Scientist: The target is a Knr4/Smi1-like domain-containing protein from Bacillota.

Target sequence: MGRISEYMEEMPEIYEDKVELNKSTYNENTLSLAPKALREFYAEYSKVDLPFGYIYSIENSLKGSKAEPFKSEGFFSFGFDGYFSYWLCLFTPDEDGLSFTFWDHESGADIDGAVYKDIIEFLEAMRSEYEENKDQWE

Starting minibinder: MTREERRYVREVMEQAIEQGEKGVVEAIERTRKTLGEEADRLSPEERQKLTKLAEVLQRRLAIRRARRAR

Modelled complex:
């Protein structure tokens, strides 16, 4: 069991029926369409429903990523937190090796750039935000 | 909230925020208008679902506005 599945398989233990993990059936050609930083994730899971956000299939992520500013800034829009923010992954990590961020389309015109290195660090940050606010949001 | 209700709220939010905060305000207004004008045609379950939707959307908008005011 790898690092990503160790992290993800704890989610049903904590959140029970608020989590749905769908096992991947992607072949290598489909996996190669996702950013490198997400390929290990998509090798294990195809779609994921969490109390703090939803991760789309590769196909739906590709469709959404054609929109601006994602396309022109090199972002793959792979999820949505259910509030105001899209979840984004760079196709090419930035100069500091960072790949992940979120973006609230009303926060300003521009995406601020990547903040997190990998999917686990990113999801833990999103989970932490959810935990701080869940009493008010649910 | 049930899983279905959570997904429904998420779907409404995702569509609404294409128009930003204004889109969320409009979604709240449409939901409340349906509750007020079509109450006789809604089952108790449908009324509860729409009431919850409006409550959650309003709460999320209020949290966003409070954060932006800081």
């Amino acid at each position: 069991m790898g690092r990503i599945s160790e992290y993800m398989e704890e989610m049903p233990e904590i959140y029970e029926d608020k989590v749905e993990l769908n096992k991947s059936t992607y072949n290598e050609n489909t996996l190669s369409l996702a950013p490198k930083a997400l390929r290990e994730f998509y090798a294990e899971y195809s779609k994921v429903d969490l109390p703090f956000g939803y991760i789309y299939s590769i196909e739906n992520s590709l469709k959404g990523s054609k929109a601006e500013p994602f396309k022109s800034e090199g972002f793959f829009s792979f999820g949505f937190d259910g509030y105001f923010s899209y979840w984004l992954c760079l196709f090419t990590p930035d100069e500091d090796g960072l790949s992940f961020t979120f973006w609230d389309h009303e926060s300003g015109a521009d995406i601020d750039g990547a903040v997190y290195k990998d999917i686990i660090e990113f999801l833990e940050a999103m989970r932490s935000e959810y935990e701080e606010n869940k009493d008010q949001w649910e | 909230m049930t899983r279905e209700e959570r997904r429904y709220v998420r779907e409404v939010m995702e569509q609404a925020i294409e128009q930003g905060e204004k889109g969320v305000v409009e979604a709240i207004e449409r939901t409340r208008k349906t509750l007020g004008e079509e109450a006789d045609r809604l089952s108790p379950e449908e009324r509860q679902k729409l009431t919850k939707l409006a409550e959650v959307l309003q709460r999320r908008l209020a949290i966003r506005r409070a954060r932006r005011a800081r």

Colleague: All structures and binding outcomes here are computational estimates, and none has been measured.

Scientist: What does the binder's Q19H+I63L do in the first trial?

Colleague: Q19, on helix 1, grazes target E106, while I63, on helix 3, rests against target Q136. The modelled interface improves greatly, making this the running best. H19 still only grazes E106, but L63 reaches target Y83 and N133 as well as Q136. Leucine's shape may fit better, though neither mutation is tested alone.

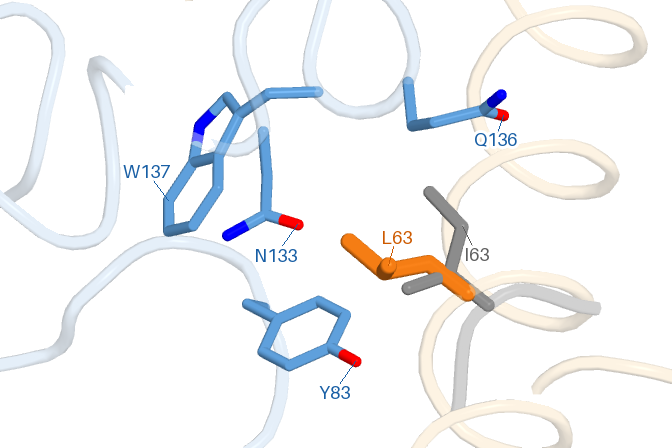
I63L near target Y83, N133 and Q136, with the old side chain gray, the new one orange and target residues blue. The close-ups each come from a single predicted structure, whose polar contacts are dashed; the discussion ignores those that don't recur across predictions.

Scientist: What about I17A+E18F, on helix 1?

Colleague: I17 lies against target F80, F84 and Y86, and E18 brushes target H105. Predicted affinity increases, and both mutations carry forward. A17 keeps F80 and F84, while F18 meets target A67, F70, Y86 and W103. The ring probably suits this aromatic patch better than a carboxylate, and alanine may make room for it.

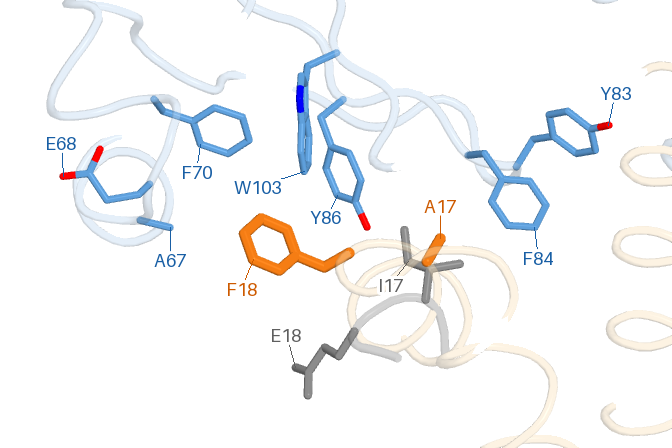
I17A+E18F among target F70, F84, Y86 and W103.

Scientist: And R10N+R59K?

Colleague: On helix 1, R10 forms a salt bridge with target D49 and touches Y54 and F80. On helix 3, R59 hydrogen-bonds to the backbone of target E138. The pair is predicted to be tolerated without gain, so the running best stands. N10 contacts target Y54 and G82, perhaps offsetting the lost bridge, while K59 only skims the surface.

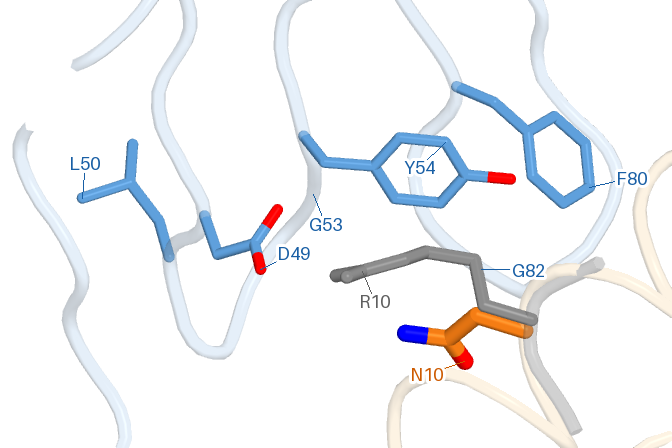
R10N beside target D49, Y54, F80 and G82.

Scientist: How does A17L+R60M fare?

Colleague: A17 touches target F80 and F84. R60, on helix 3, leans on target Y83 and hydrogen-bonds to the backbones of G82 and W137. The modelled interface deteriorates sharply, leaving no reliable binding arrangement, and the pair is dropped. Methionine cannot replace arginine's hydrogen bonds, and leucine may be crowded beside binder F18.

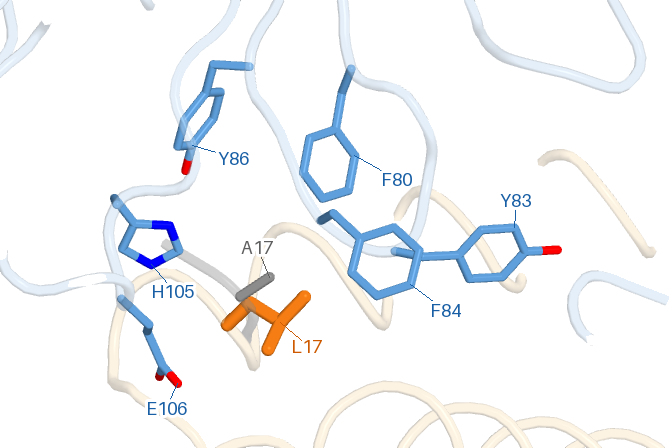
A17L near target F80, F84 and Y86.

Scientist: What happens with R6L+R64W?

Colleague: R6, on helix 1, brushes target K18. R64, on helix 3, pairs with target D104 and lies against Y83, F84 and E106. Predicted binding is much weaker, so neither is kept. L6 has no stable contact, and W64 hydrogen-bonds to D104 but loses Y83. Removing a positive charge beside two acidic residues is a plausible cost.

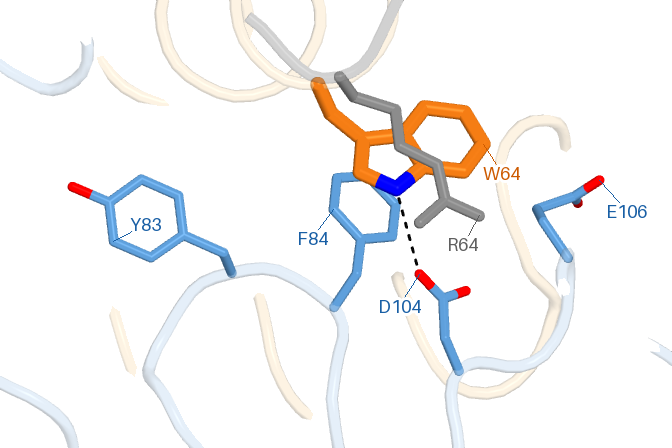
R64W with target Y83, F84, D104 and E106.

Scientist: What of E11R+Q15E, on helix 1?

Colleague: Neither original residue contacts the target consistently. Predicted affinity is essentially unchanged, and the running best stays. R11 just reaches target Y54, and E15 makes no steady contact. Both positions seem peripheral, although binder R10 trades its bridge to target D49 for a backbone hydrogen bond with Y54.

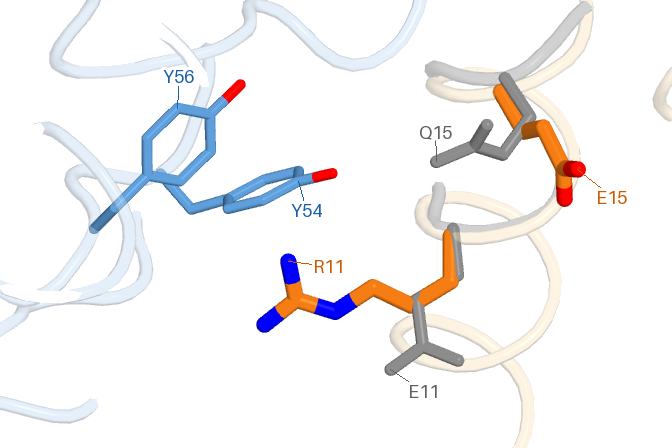
E11R+Q15E shown with target Y54 and Y56.

Scientist: And L63V+R68K, on helix 3?

Colleague: L63 sits against target Y83 and Q136, and R68 forms a salt bridge with target E106. The variant performs about equally in silico and is not adopted. V63 retains only Q136, while K68 preserves the bridge, suggesting that lysine's charge suffices there.

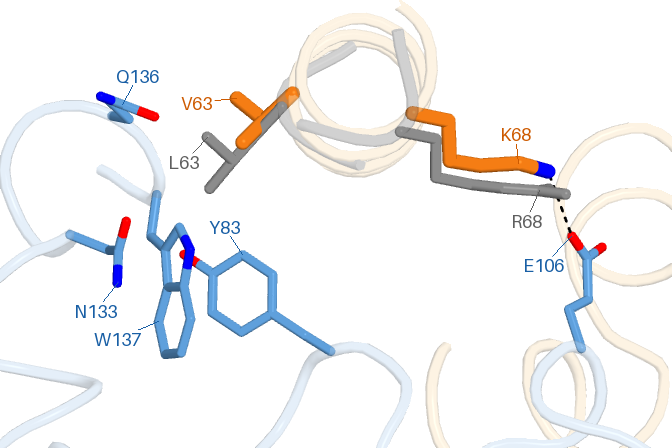
L63V+R68K near target Y83, E106 and Q136.

Scientist: What comes of E14I+R60Q?

Colleague: E14, on helix 1, hydrogen-bonds to target Y56 and contacts F80 and Y86, while R60 holds the target backbone at G82 and W137. This is predicted to be severely damaging and is discarded. No dependable complex emerges. Isoleucine's side chain cannot hydrogen-bond, and glutamine lacks arginine's reach and charge, so either could be responsible.

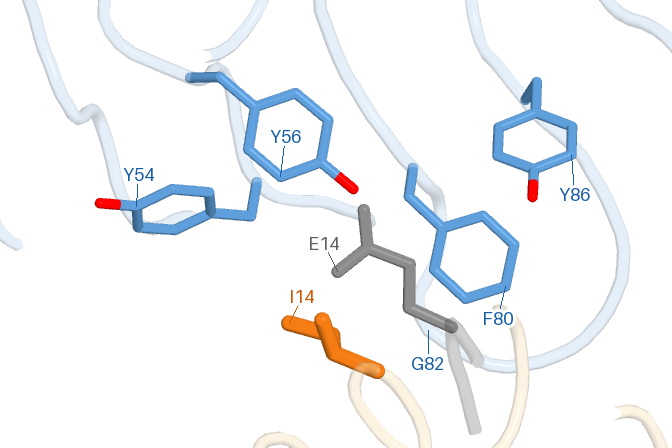
E14I beside target Y54, Y56, F80 and Y86.

Scientist: How about M13K+R67K?

Colleague: M13, on helix 1, nestles among target F80, Y83 and F84. R67, on helix 3, pairs with target E129. The variant heavily underperforms the running best in silico, with no trustworthy placement. Burying a charge among aromatic rings is a likely penalty, though shortening residue 67 may contribute.

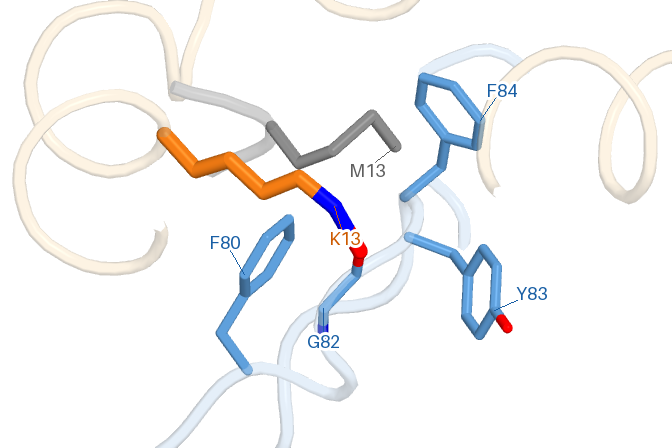
M13K among target F80, Y83 and F84.

Scientist: And A17S+R67H?

Colleague: A17 touches target F80 and F84, and R67 has its salt bridge to target E129. Predicted affinity decreases steeply, so both mutations are set aside. S17 keeps only F84, and H67 makes a hydrogen bond in place of the bridge. A hydroxyl may suit the nonpolar patch poorly, and mostly neutral histidine should attract glutamate less.

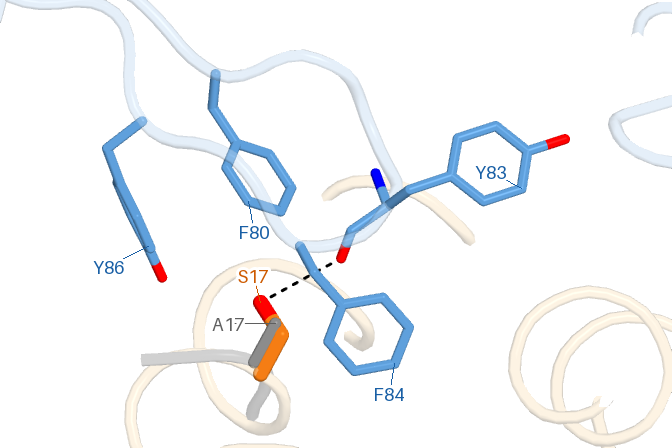
A17S next to target F80 and F84.

Scientist: What does R7K+G20A do?

Colleague: R7, on helix 1, bridges target E20 and D49, while G20, in a loop, skims target F84, H105 and E106. Predicted binding is far weaker than for the running best, and the binder cannot be placed reliably. Lysine may span the two carboxylates less well, or the loop may need glycine's small size and flexibility.

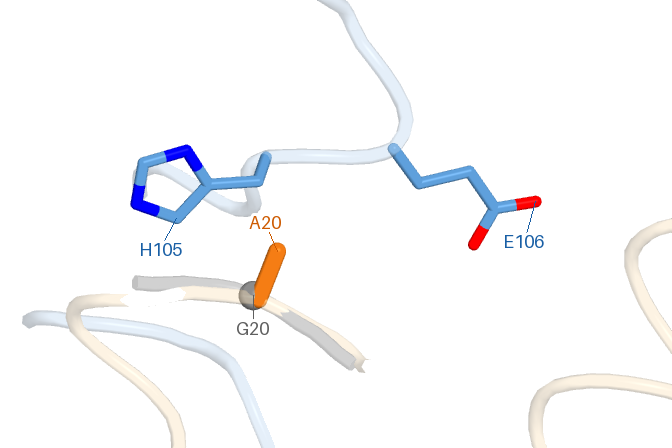
G20A near target H105 and E106.

Scientist: What about R60L+R64E?

Colleague: Both arginines rest on target Y83, with R60 bonding to the target backbone and R64 pairing with target D104. The modelled interface deteriorates drastically, and the pair is rejected. There is no credible complex to inspect, but leucine cannot supply those bonds, and glutamate would probably repel target D104 and E106.

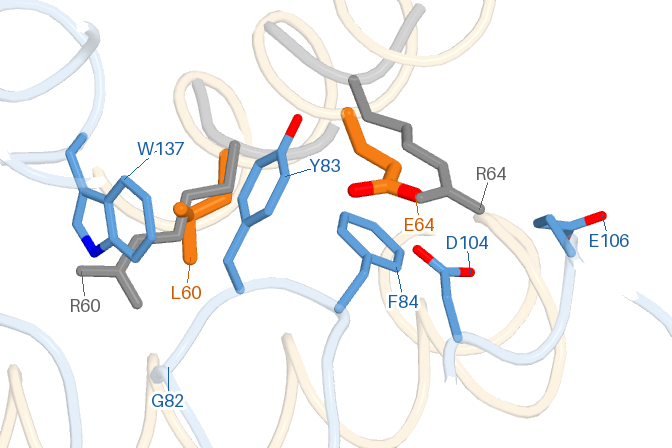
R60L+R64E laid onto the earlier design's pose, near target G82, Y83, D104 and E106.

Scientist: And R10N+A27T?

Colleague: R10 contacts target D49, Y54 and F80, whereas A27, on helix 2, has no lasting target contact. This outperforms the running best in silico and replaces it. N10 lies against Y54 with a backbone hydrogen bond, and binder E14 gains packing against target Y86. T27 makes no steady contact either. Since R10N brings no gain alongside R59K, the contacts don't fully explain this result.

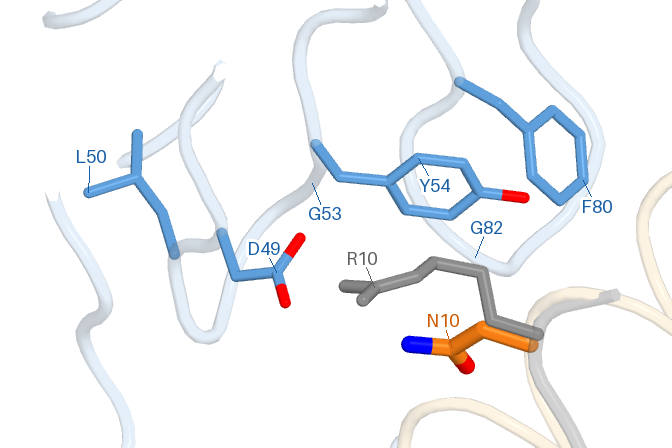
R10N with target D49, Y54 and F80.

Scientist: How does G20H+R60F compare?

Colleague: G20 lightly contacts target F84, H105 and E106. R60 bonds to the backbones of target G82 and W137 and lies against Y83 and W137. Predicted affinity decreases greatly, with no convincing arrangement, and neither mutation stays. Phenylalanine offers packing without arginine's hydrogen bonds, and histidine may crowd the loop.

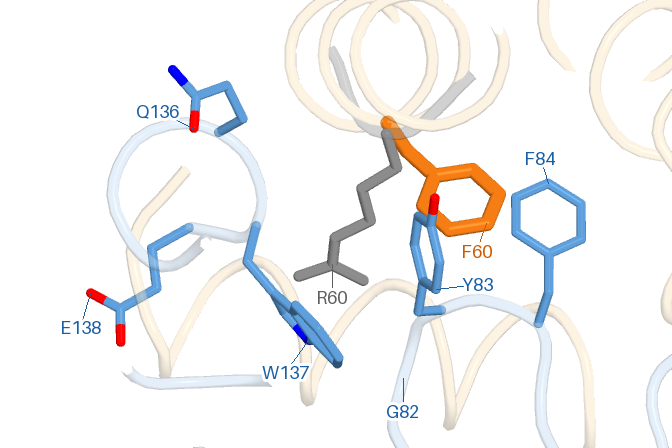
R60F laid onto the earlier design's pose, beside target G82, Y83 and W137.

Scientist: What happens with R7Y+L63Y?

Colleague: R7 pairs with target E20 and D49, and L63 touches target Y83, N133 and Q136. The change is predicted to be very damaging, so the running best holds. Y63 keeps the same partners, while Y7 hydrogen-bonds to E20 and touches D49 without either salt bridge. Lost charge pairing seems likely to matter, though bulk at 63 could too.

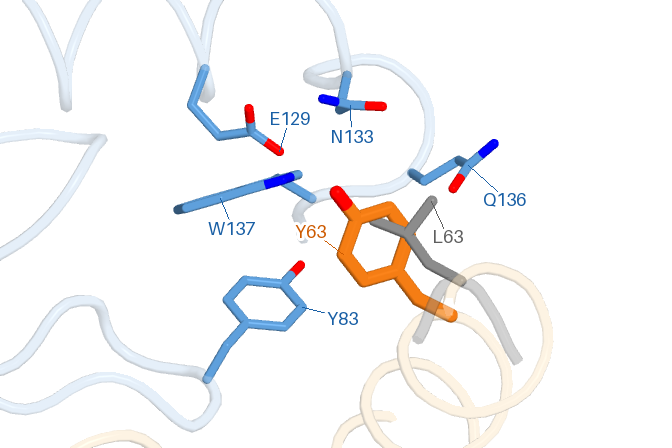
L63Y near target Y83, N133 and Q136.

Scientist: And F18V+R68M?

Colleague: F18 sits against target F70, Y86 and W103, while R68 now only grazes target E106. The variant underperforms badly in silico and is dropped. V18 loses the aromatic patch, making just a backbone hydrogen bond with target H105, and M68 has no stable partner. Binder M13 and A17 also lose target F80. Valine is probably too small to anchor this end of helix 1, although its effect is not isolated.

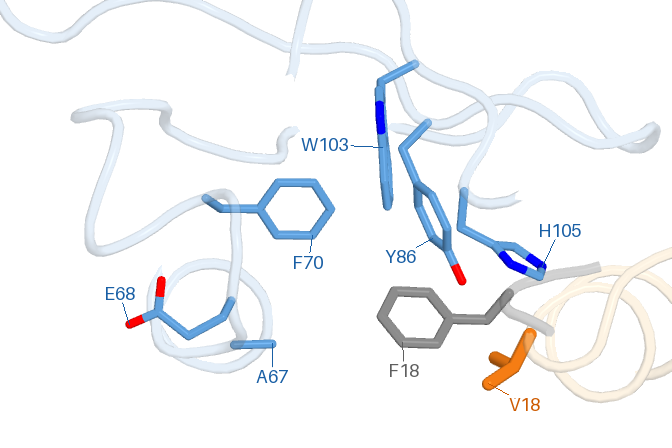
F18V with target F70, Y86, W103 and H105.

Scientist: What about R6M+G20K?

Colleague: R6 now rests on target K18 and bonds to its backbone, and G20 skims target F84, H105 and E106. Predicted binding is much weaker, and neither is kept. M6 moves to target P51 and E138, while K20 presses against H105 and E106. Binder R3, M13 and E14 each lose a contact, suggesting that one or both mutations displace helix 1.

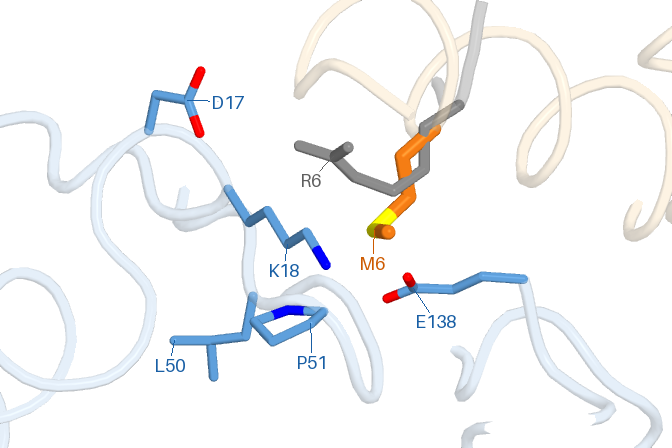
R6M shown with target K18, P51 and E138.

Scientist: Which design is best overall?

Colleague: The one carrying R10N+I17A+E18F+Q19H+A27T+I63L. It far outperforms the start in silico, and its interface is modelled with confidence.

Final sequence: MTREERRYVNEVMEQAAFHGEKGVVETIERTRKTLGEEADRLSPEERQKLTKLAEVLQRRLALRRARRAR

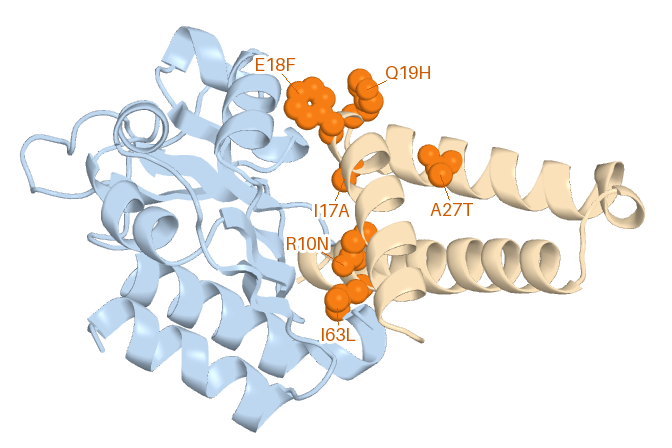
The whole final complex, with the target pale blue, the binder pale orange and side chains that differ from the start as orange spheres.

Scientist: So what does this target want from a binder?

Colleague: The predictions favor a nonpolar center. Binder M13, a small A17 and V24 cover the patch formed by target F80, Y83 and F84. An aromatic ring at binder position 18 meets target F70, Y86 and W103, while leucine at 63 fits against target Y83, N133 and Q136, with valine tolerated.

Around that center, they favor arginines facing acidic side chains or backbone: binder R3 and R7 at target E20, R7 also at D49, R6 at K18, R60 at G82 and W137, R64 at D104 and E106, and R67 at E129. Binder N10 and E14 add polar contacts with the target's tyrosines. Binder positions 11, 15, 59 and 68 appear more forgiving.

The predictions disfavor polar side chains at binder positions 13 and 17, shrinking F18, and replacing G20 or the arginines at 6, 7, 60, 64 and 67. Because the mutations come in pairs, each preference is an inference, with the most repeated support for keeping R60 and G20.